User: A glutamate sits among hydrophobic side chains on a largely helical face of this bacterial DUF1330 domain-containing protein. How does my nanobody meet it?

Target: MVFITNLIYINPGQEQVFDEFEKIAIPIMSKYKGKMLARIRPGKDAFIEQSIESPYEIHLGEFESEEDFNAFLKDDERKQFLHLKEKAIRSTVLVTGRRAGI

Starting nanobody: EVQLVESGGGLVQPGRSLTLSCAASGFTVSDYLTGWYRQAPGKQRELVAAIFSEYISYADSVKGRFTISRDNAKNSIYLQMNSLRPEDTALYYCARRNLKGFPYSRVWGQGTQVTVSS

Predicted starting complex, target first:
Amino acid sequence: MVFITNLIYINPGQEQVFDEFEKIAIPIMSKYKGKMLARIRPGKDAFIEQSIESPYEIHLGEFESEEDFNAFLKDDERKQFLHLKEKAIRSTVLVTGRRAGI
Amino acid sequence: EVQLVESGGGLVQPGRSLTLSCAASGFTVSDYLTGWYRQAPGKQRELVAAIFSEYISYADSVKGRFTISRDNAKNSIYLQMNSLRPEDTALYYCARRNLKGFPYSRVWGQGTQVTVSS
């Protein structure tokens, strides 16, 4: 089980392009045994302590394996729409791993 | 019942043009990601072009030669194929897939054959 945390920073004014790219990309996760656990658009007051730039969205997801996650990233349909991701997303902070303290 | 019916395939010479049509029934094309896939003999089916909302994508091998379009009044999508090459020879499928909901799901048409040879 691979746990995914993605902090997403968008280009100003590209909210609609981002939303449309996510309509394409998120369902594709299920082709590769992936699941969106939470999709969060934090409000102004969401950060109690903050030493990072406020992300536009935070995604929590999981895949059964790192191989499944890598296959999701290489999906042909997803790749053909990457120009929308590039237009909308300025940068991301992506962390993968396993849950600690089990 | 959801159906996609492709038409417009045929035999053409290299450098010529062909228009494929896909008539949809049982759903509204503008509510879904719809597109064209192709499968050459012995190869995997590949995405050629897709459209949803106002956004369009093309495979690198067809950019500048192929144009996808949608006619919402006729509930149809089209593929204009210009400057056809022998490597464009394939069975061409129309498909739709969901933009909302989980999991990923896709429905195929029966396909229309395009053959490009001198």
């Amino acid at each position: 089980m691979v746990f995914i945390t993605n902090l997403i920073y968008i280009n100003p004014g590209q909210e609609q392009v981002f939303d449309e790219f996510e309509k394409i990309a998120i369902p594709i996760m299920s082709k590769y045994k992936g699941k969106m656990l939470a999709r969060i658009r934090p409000g102004k007051d969401a950060f109690i302590e903050q030493s990072i730039e406020s992300p536009y969205e935070i995604h929590l997801g999981e895949f059964e394996s790192e191989e499944d996650f890598n296959a999701f990233l290489k999906d042909d349909e997803r790749k053909q729409f990457l120009h929308l991701k590039e237009k909308a997303i300025r940068s991301t902070v992506l962390v993968t791993g396993r849950r600690a303290g089990i | 019942e959801v159906q996609l019916v492709e038409s417009g395939g045929g035999l053409v010479q290299p450098g010529r043009s062909l228009t494929l049509s896909c008539a949809a029934s049982g759903f509204t094309v503008s509510d879904y990601l719809t597109g064209w896939y192709r499968q050459a003999p012995g190869k995997q089916r590949e995405l050629v072009a897709a459209i949803f909302s106002e956004y369009i994508s093309y495979a690198d091998s067809v950019k500048g030669r192929f144009t996808i379009s949608r006619d919402n009044a006729k509930n149809s999508i089209y593929l204009q194929m210009n400057s056809l090459r022998p490597e464009d020879t394939a069975l061409y499928y129309c498909a739709r897939r969901n933009l909302k909901g989980f999991p990923y799901s896709r429905v195929w048409g029966q396909g229309t054959q395009v053959t490009v040879s001198s």

Expert: That is target E77, which forms a salt bridge with binder R97 and a hydrogen bond with binder Y104. Nearby, the nanobody covers target I24, P27 and F81. Numbering is sequential along each chain, with no antibody scheme. All structures and binding effects here are computed, and would need experiments to confirm them.

User: Do the binder edits L33K and Y55F together help or hurt?

Expert: They hurt predicted binding badly. In CDR1, L33 rests on target I24, E77 and F81, while Y55 in CDR2 meets target E20 and L84. The variant has no reliable pose. Burying a lysine may be costly, but neither edit is isolated.

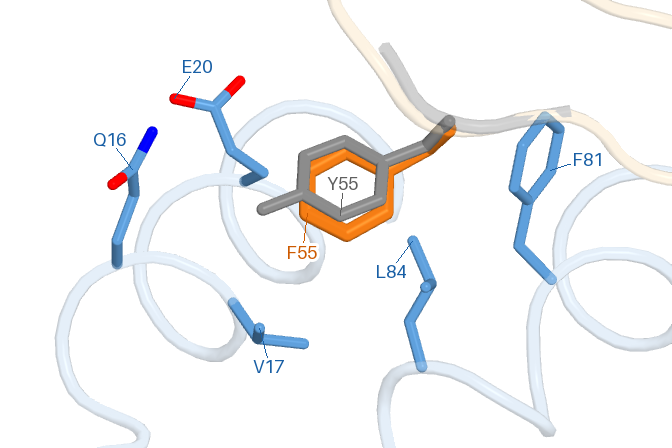
Y55F on the earlier pose, old side chain gray and new orange, with target E20, F81 and L84 in blue. Here and below, any dashes link polar atoms that lie close in one sampled model; some don't hold up in repeat predictions, and the text doesn't count them.

User: Can you tell me whether S53T improves or worsens binding?

Expert: Neither; it is predicted to be neutral. Both serine and threonine only graze target E20 from CDR2, so the starting design stays.

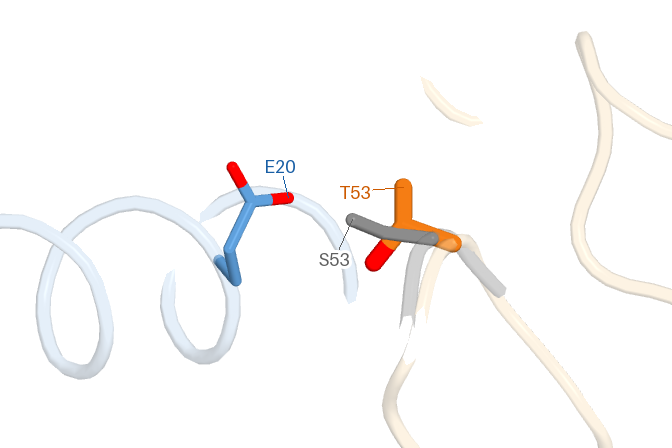
S53T beside target E20.

User: Is Y58H with R97K expected to increase affinity?

Expert: No; a large decrease is expected. Y58 hardly reaches target Q80, but R97 in CDR3 links target E77 to the backbone of target I24. Lysine may not span both, though no dependable pose emerges and Y58H could contribute.

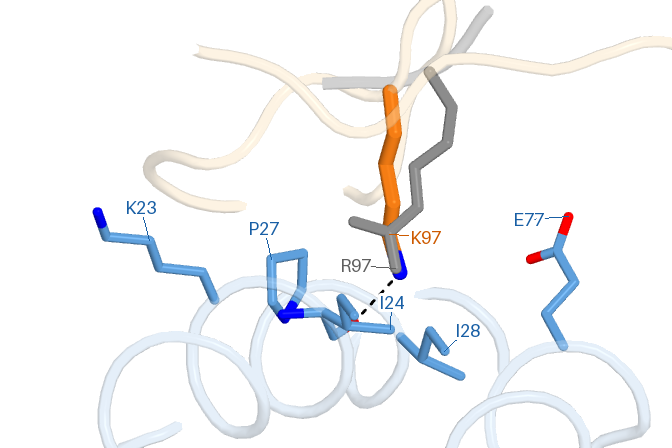
R97K with target I24 and E77.

User: Verdict on F52N with R97Y?

Expert: Neutral in the prediction, and not kept. Position 52 in CDR2 gives up its packing on target E20 and I24. The pose shifts: Y97 lies against target I24 and F81, and both it and binder Y37 hydrogen-bond to target E77, perhaps offsetting the lost salt bridge.

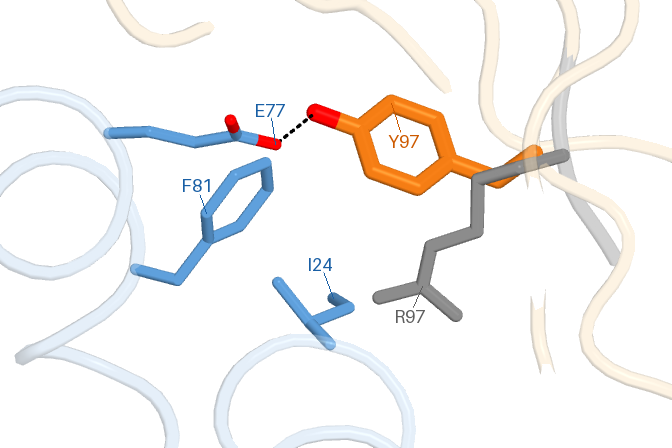
R97Y with target I24, E77 and F81, the old binder laid onto the new pose.

User: Does R97Y help or hurt alongside S57H?

Expert: The pair is predicted to hurt greatly, leaving the pose uncertain. S57 in CDR2 sits against target Q80 and F81, where histidine may be too bulky. Alternatively, Y97 may need the accompanying F52N to fit.

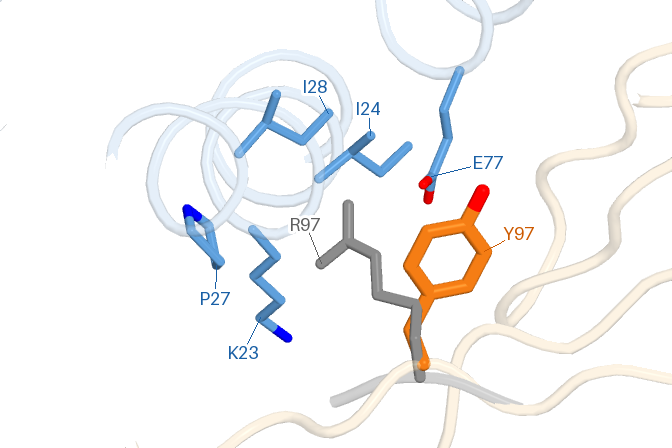
R97Y on the earlier pose, with target I24 and E77.

User: Does L99D improve or worsen binding?

Expert: Neither; modelled binding is about level. This CDR3 residue trades target K23 and I24 for P27. Binder R97 also gains that proline while other contacts lapse, and the edit is not kept.

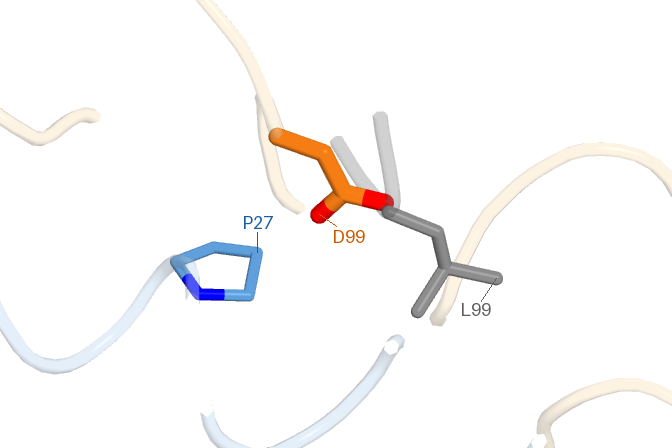
L99D with target P27, the old binder laid onto the new pose.

User: Is S53D expected to increase affinity?

Expert: No; a decrease is expected. Serine lies just within reach of target E20, so aspartate might be repelled, although there is no trustworthy pose to check.

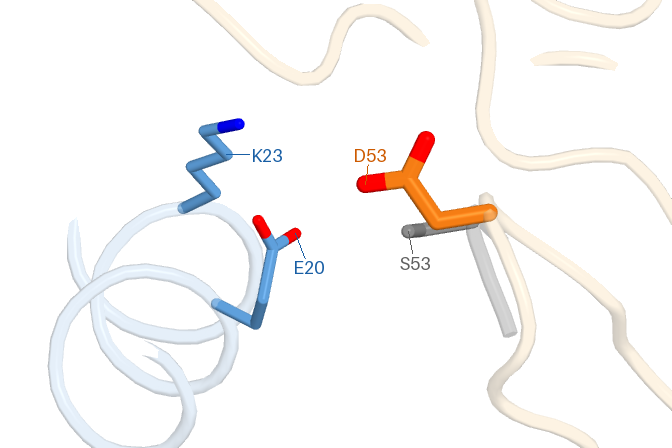
S53D with target E20 and K23.

User: Verdict on L33A with Y104R?

Expert: Strongly detrimental, as computed, with no settled pose. Y104 in CDR3 lies on target P27, I28 and K31, and hydrogen-bonds to target S30 and E77. Arginine could repel that lysine, and alanine could leave a gap over target I24 and F81.

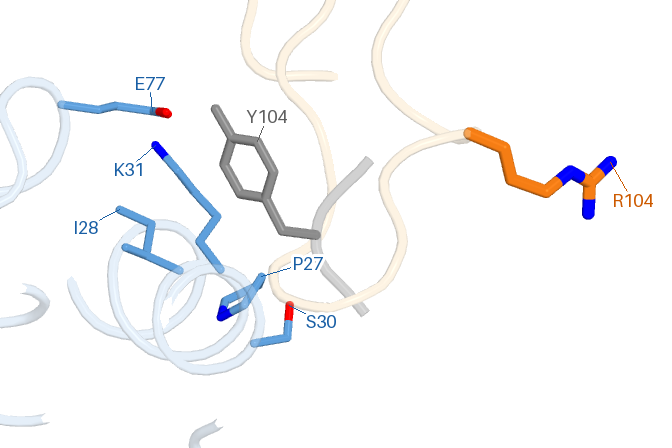
Y104R on the earlier pose, with target P27, K31 and E77.

User: Do E54H and R97L help or hurt?

Expert: They hurt heavily in the prediction, and the binder cannot be placed reliably. E54 in CDR2 has no steady contact, so suspicion falls on leucine, which cannot supply R97's polar bonds, though the edits are not separated.

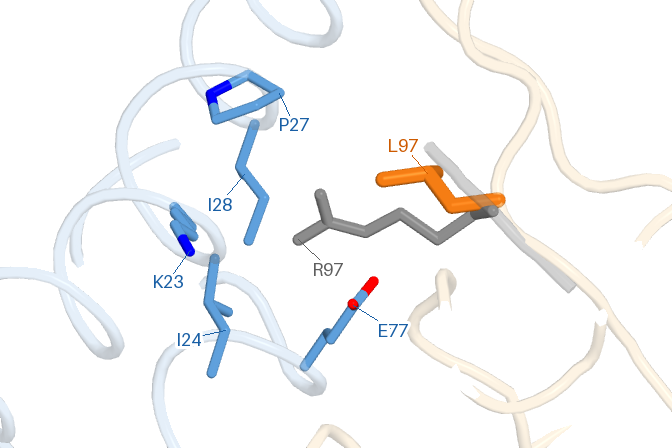
R97L on the earlier pose, with target I24 and E77.

User: Can you tell me whether Y55H improves or worsens binding?

Expert: Neither; it looks neutral in the model. Histidine keeps tyrosine's contacts with target E20 and L84 and adds a hydrogen bond to that glutamate, perhaps merely replacing one to water. Y55 stays.

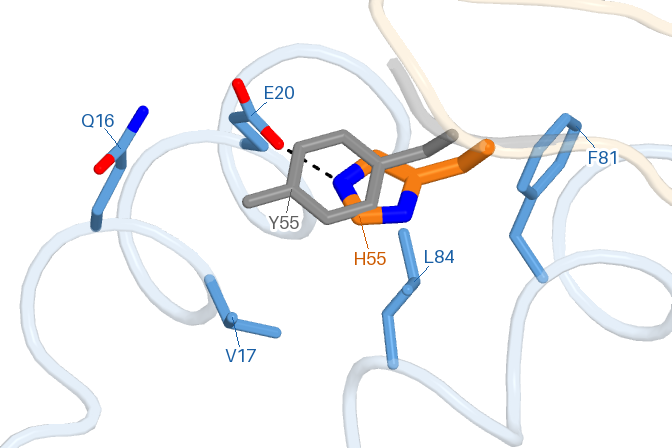
Y55H with target E20, F81 and L84.

User: Is F102K with Y104Q expected to increase affinity?

Expert: No; a steep drop is expected, without a credible pose. F102 covers target I26, P27 and S30, next to the patch under binder Y104. Losing both CDR3 rings probably strips this helix of hydrophobic cover.

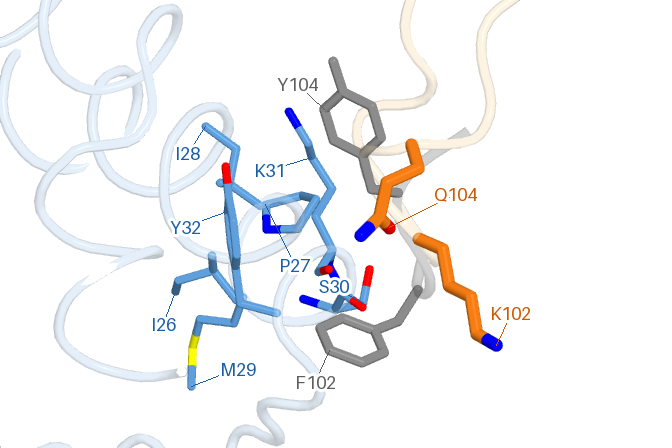
F102K and Y104Q on the earlier pose, with target I26, P27, S30 and K31.

User: Verdict on Y104T alone?

Expert: Highly detrimental to predicted binding, and the pose is unresolved. Threonine is probably too short to cover target P27 and I28 while reaching target E77 as tyrosine does. The start remains the best design so far.

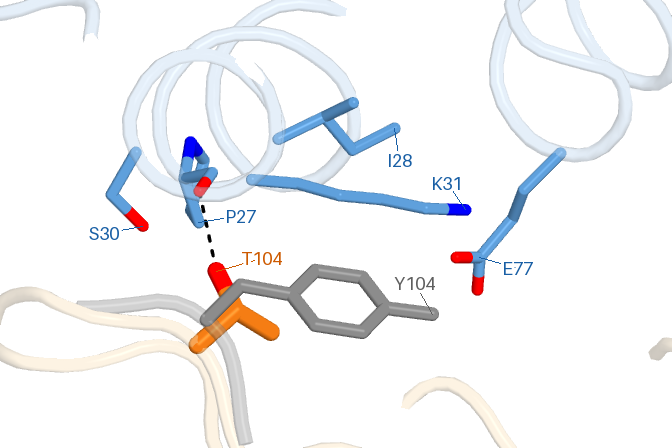
Y104T with target P27, I28 and E77.

User: Do L99I and F102W help or hurt?

Expert: They help predicted binding greatly, giving the best design so far. I99 retains target K23, while W102 keeps phenylalanine's contacts and extends to target M29, G34 and K35. The broader ring is a plausible cause, but the credit belongs to the pair.

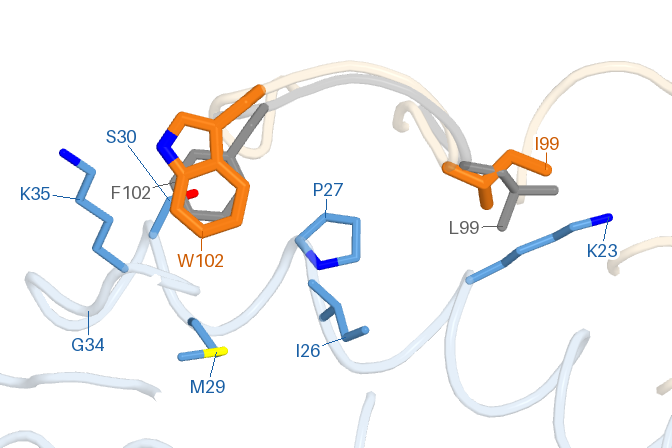
L99I and F102W with target K23, I26, P27 and K35.

User: On that design, does S57G improve or worsen binding?

Expert: It improves modelled binding and is carried forward. Serine hydrogen-bonds to target Q80 and presses on Q80 and F81, whereas glycine only skims them and target H83. These contacts do not explain the gain; relief of crowding is one possibility.

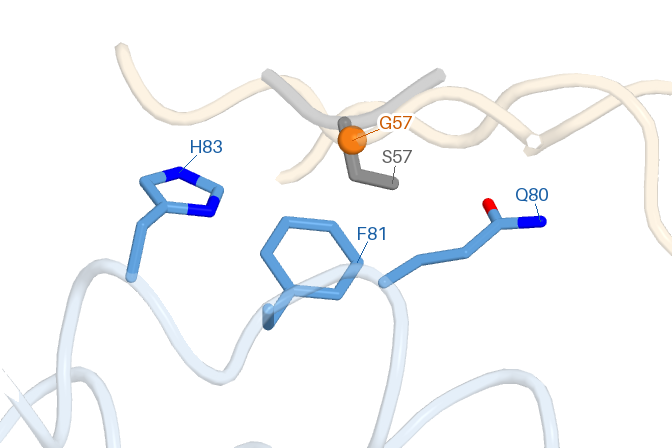
S57G with target Q80, F81 and H83.

User: Is R106Q expected to increase affinity?

Expert: Yes, an increase is expected, and it joins the best design so far. R106 in CDR3 puts a positive charge near target K31. Glutamine makes no lasting contact, so the benefit probably comes from removing repulsion.

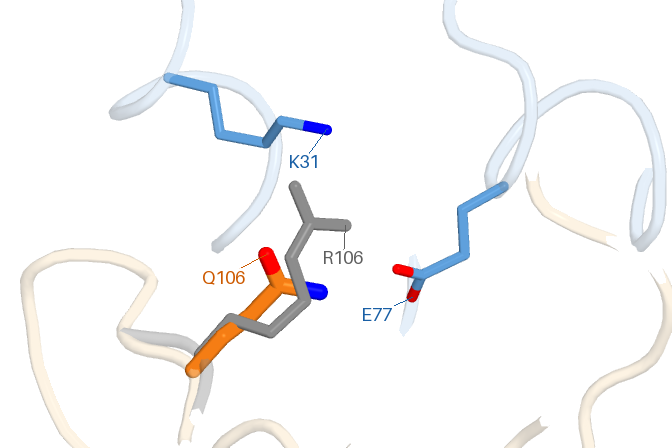
R106Q with target K31 and E77.

User: Verdict on I56T with W102S?

Expert: Neutral by prediction, and not kept. Position 56 in CDR2 retains its backbone hydrogen bond to target H83. S102 merely brushes target S30, abandoning tryptophan's broad footprint. The contacts do not explain why this is tolerated.

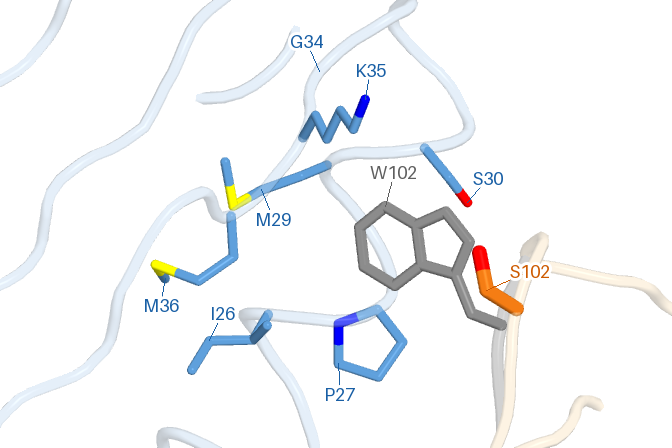
W102S with target I26, P27, S30 and K35.

User: Does P103Y help or hurt?

Expert: It is predicted to hurt. Proline grazes target S30, and tyrosine adds only a faint touch on target P27. Binder I99 and W102 both lose contacts, suggesting that proline holds CDR3 in shape.

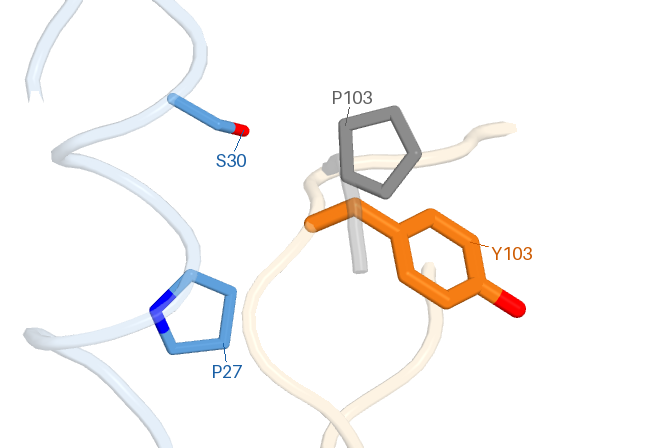
P103Y with target P27 and S30.

User: Can you tell me whether I99T improves or worsens binding?

Expert: It worsens computed binding. In the best design so far, I99 leans on target K23 and I24; threonine scarcely reaches the lysine. Lost packing may matter, though the neutral L99D suggests that a new contact with target P27 can compensate.

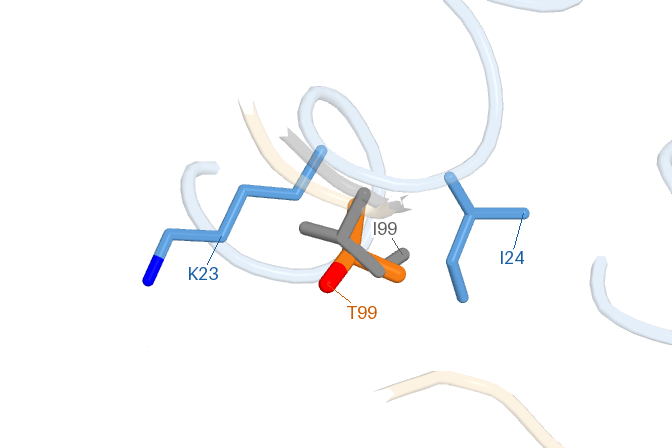
I99T with target K23 and I24.

User: Is R97D with W102N expected to increase affinity?

Expert: No; a large decrease is expected. D97 replaces the salt bridge to target E77 with a like charge, and N102 only skims target S30. Since a variant with S102 holds level, charge reversal is the likelier cause.

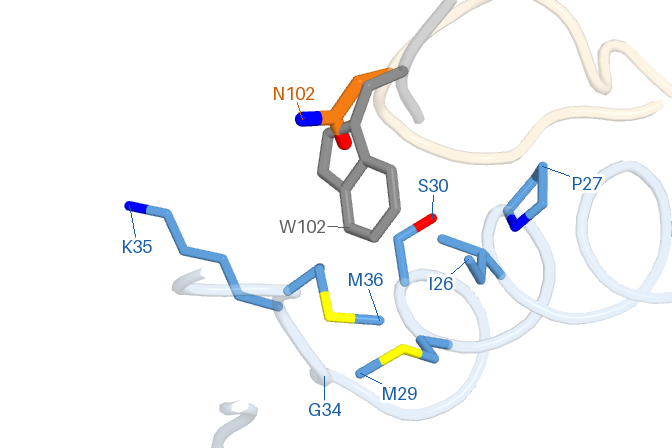
W102N with target I26, P27, S30 and K35.

User: Which design comes out best overall?

Expert: The one carrying S57G, L99I, F102W and R106Q, which has a confidently modelled interface and is predicted to bind far better than the start.

Final nanobody: EVQLVESGGGLVQPGRSLTLSCAASGFTVSDYLTGWYRQAPGKQRELVAAIFSEYIGYADSVKGRFTISRDNAKNSIYLQMNSLRPEDTALYYCARRNIKGWPYSQVWGQGTQVTVSS

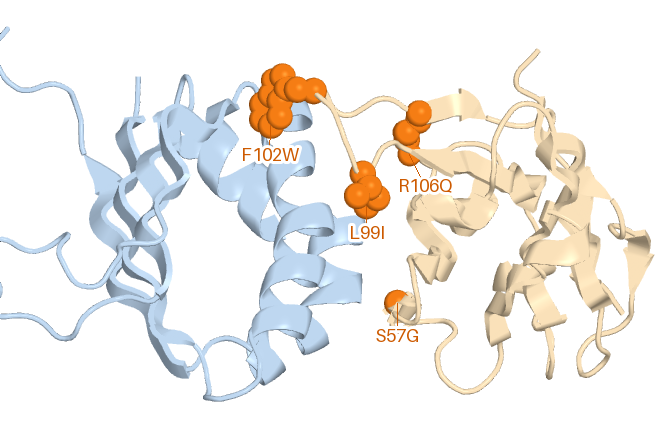
The final complex, target pale blue and binder pale orange, with side chains that differ from the start as orange spheres.

User: What does this target want from a binder?

Expert: The predictions favor polar partners for target E77 amid hydrophobic packing. Binder Y104 supplies both and has the clearest support. R97 ties that glutamate to the backbone of target I24, with tyrosine tolerated there only alongside F52N. Binder L33, L47, A50, F52 and Y55 complete the cover around target I24, Q80, F81 and L84.

They also favor glycine at binder position 57, proline at 103, uncharged glutamine at 106, and isoleucine at 99 paired with tryptophan at 102, although that ring appears dispensable alongside I56T. They disfavor negative charge facing target E20 or E77, positive charge near target K31, and replacing binder Y104.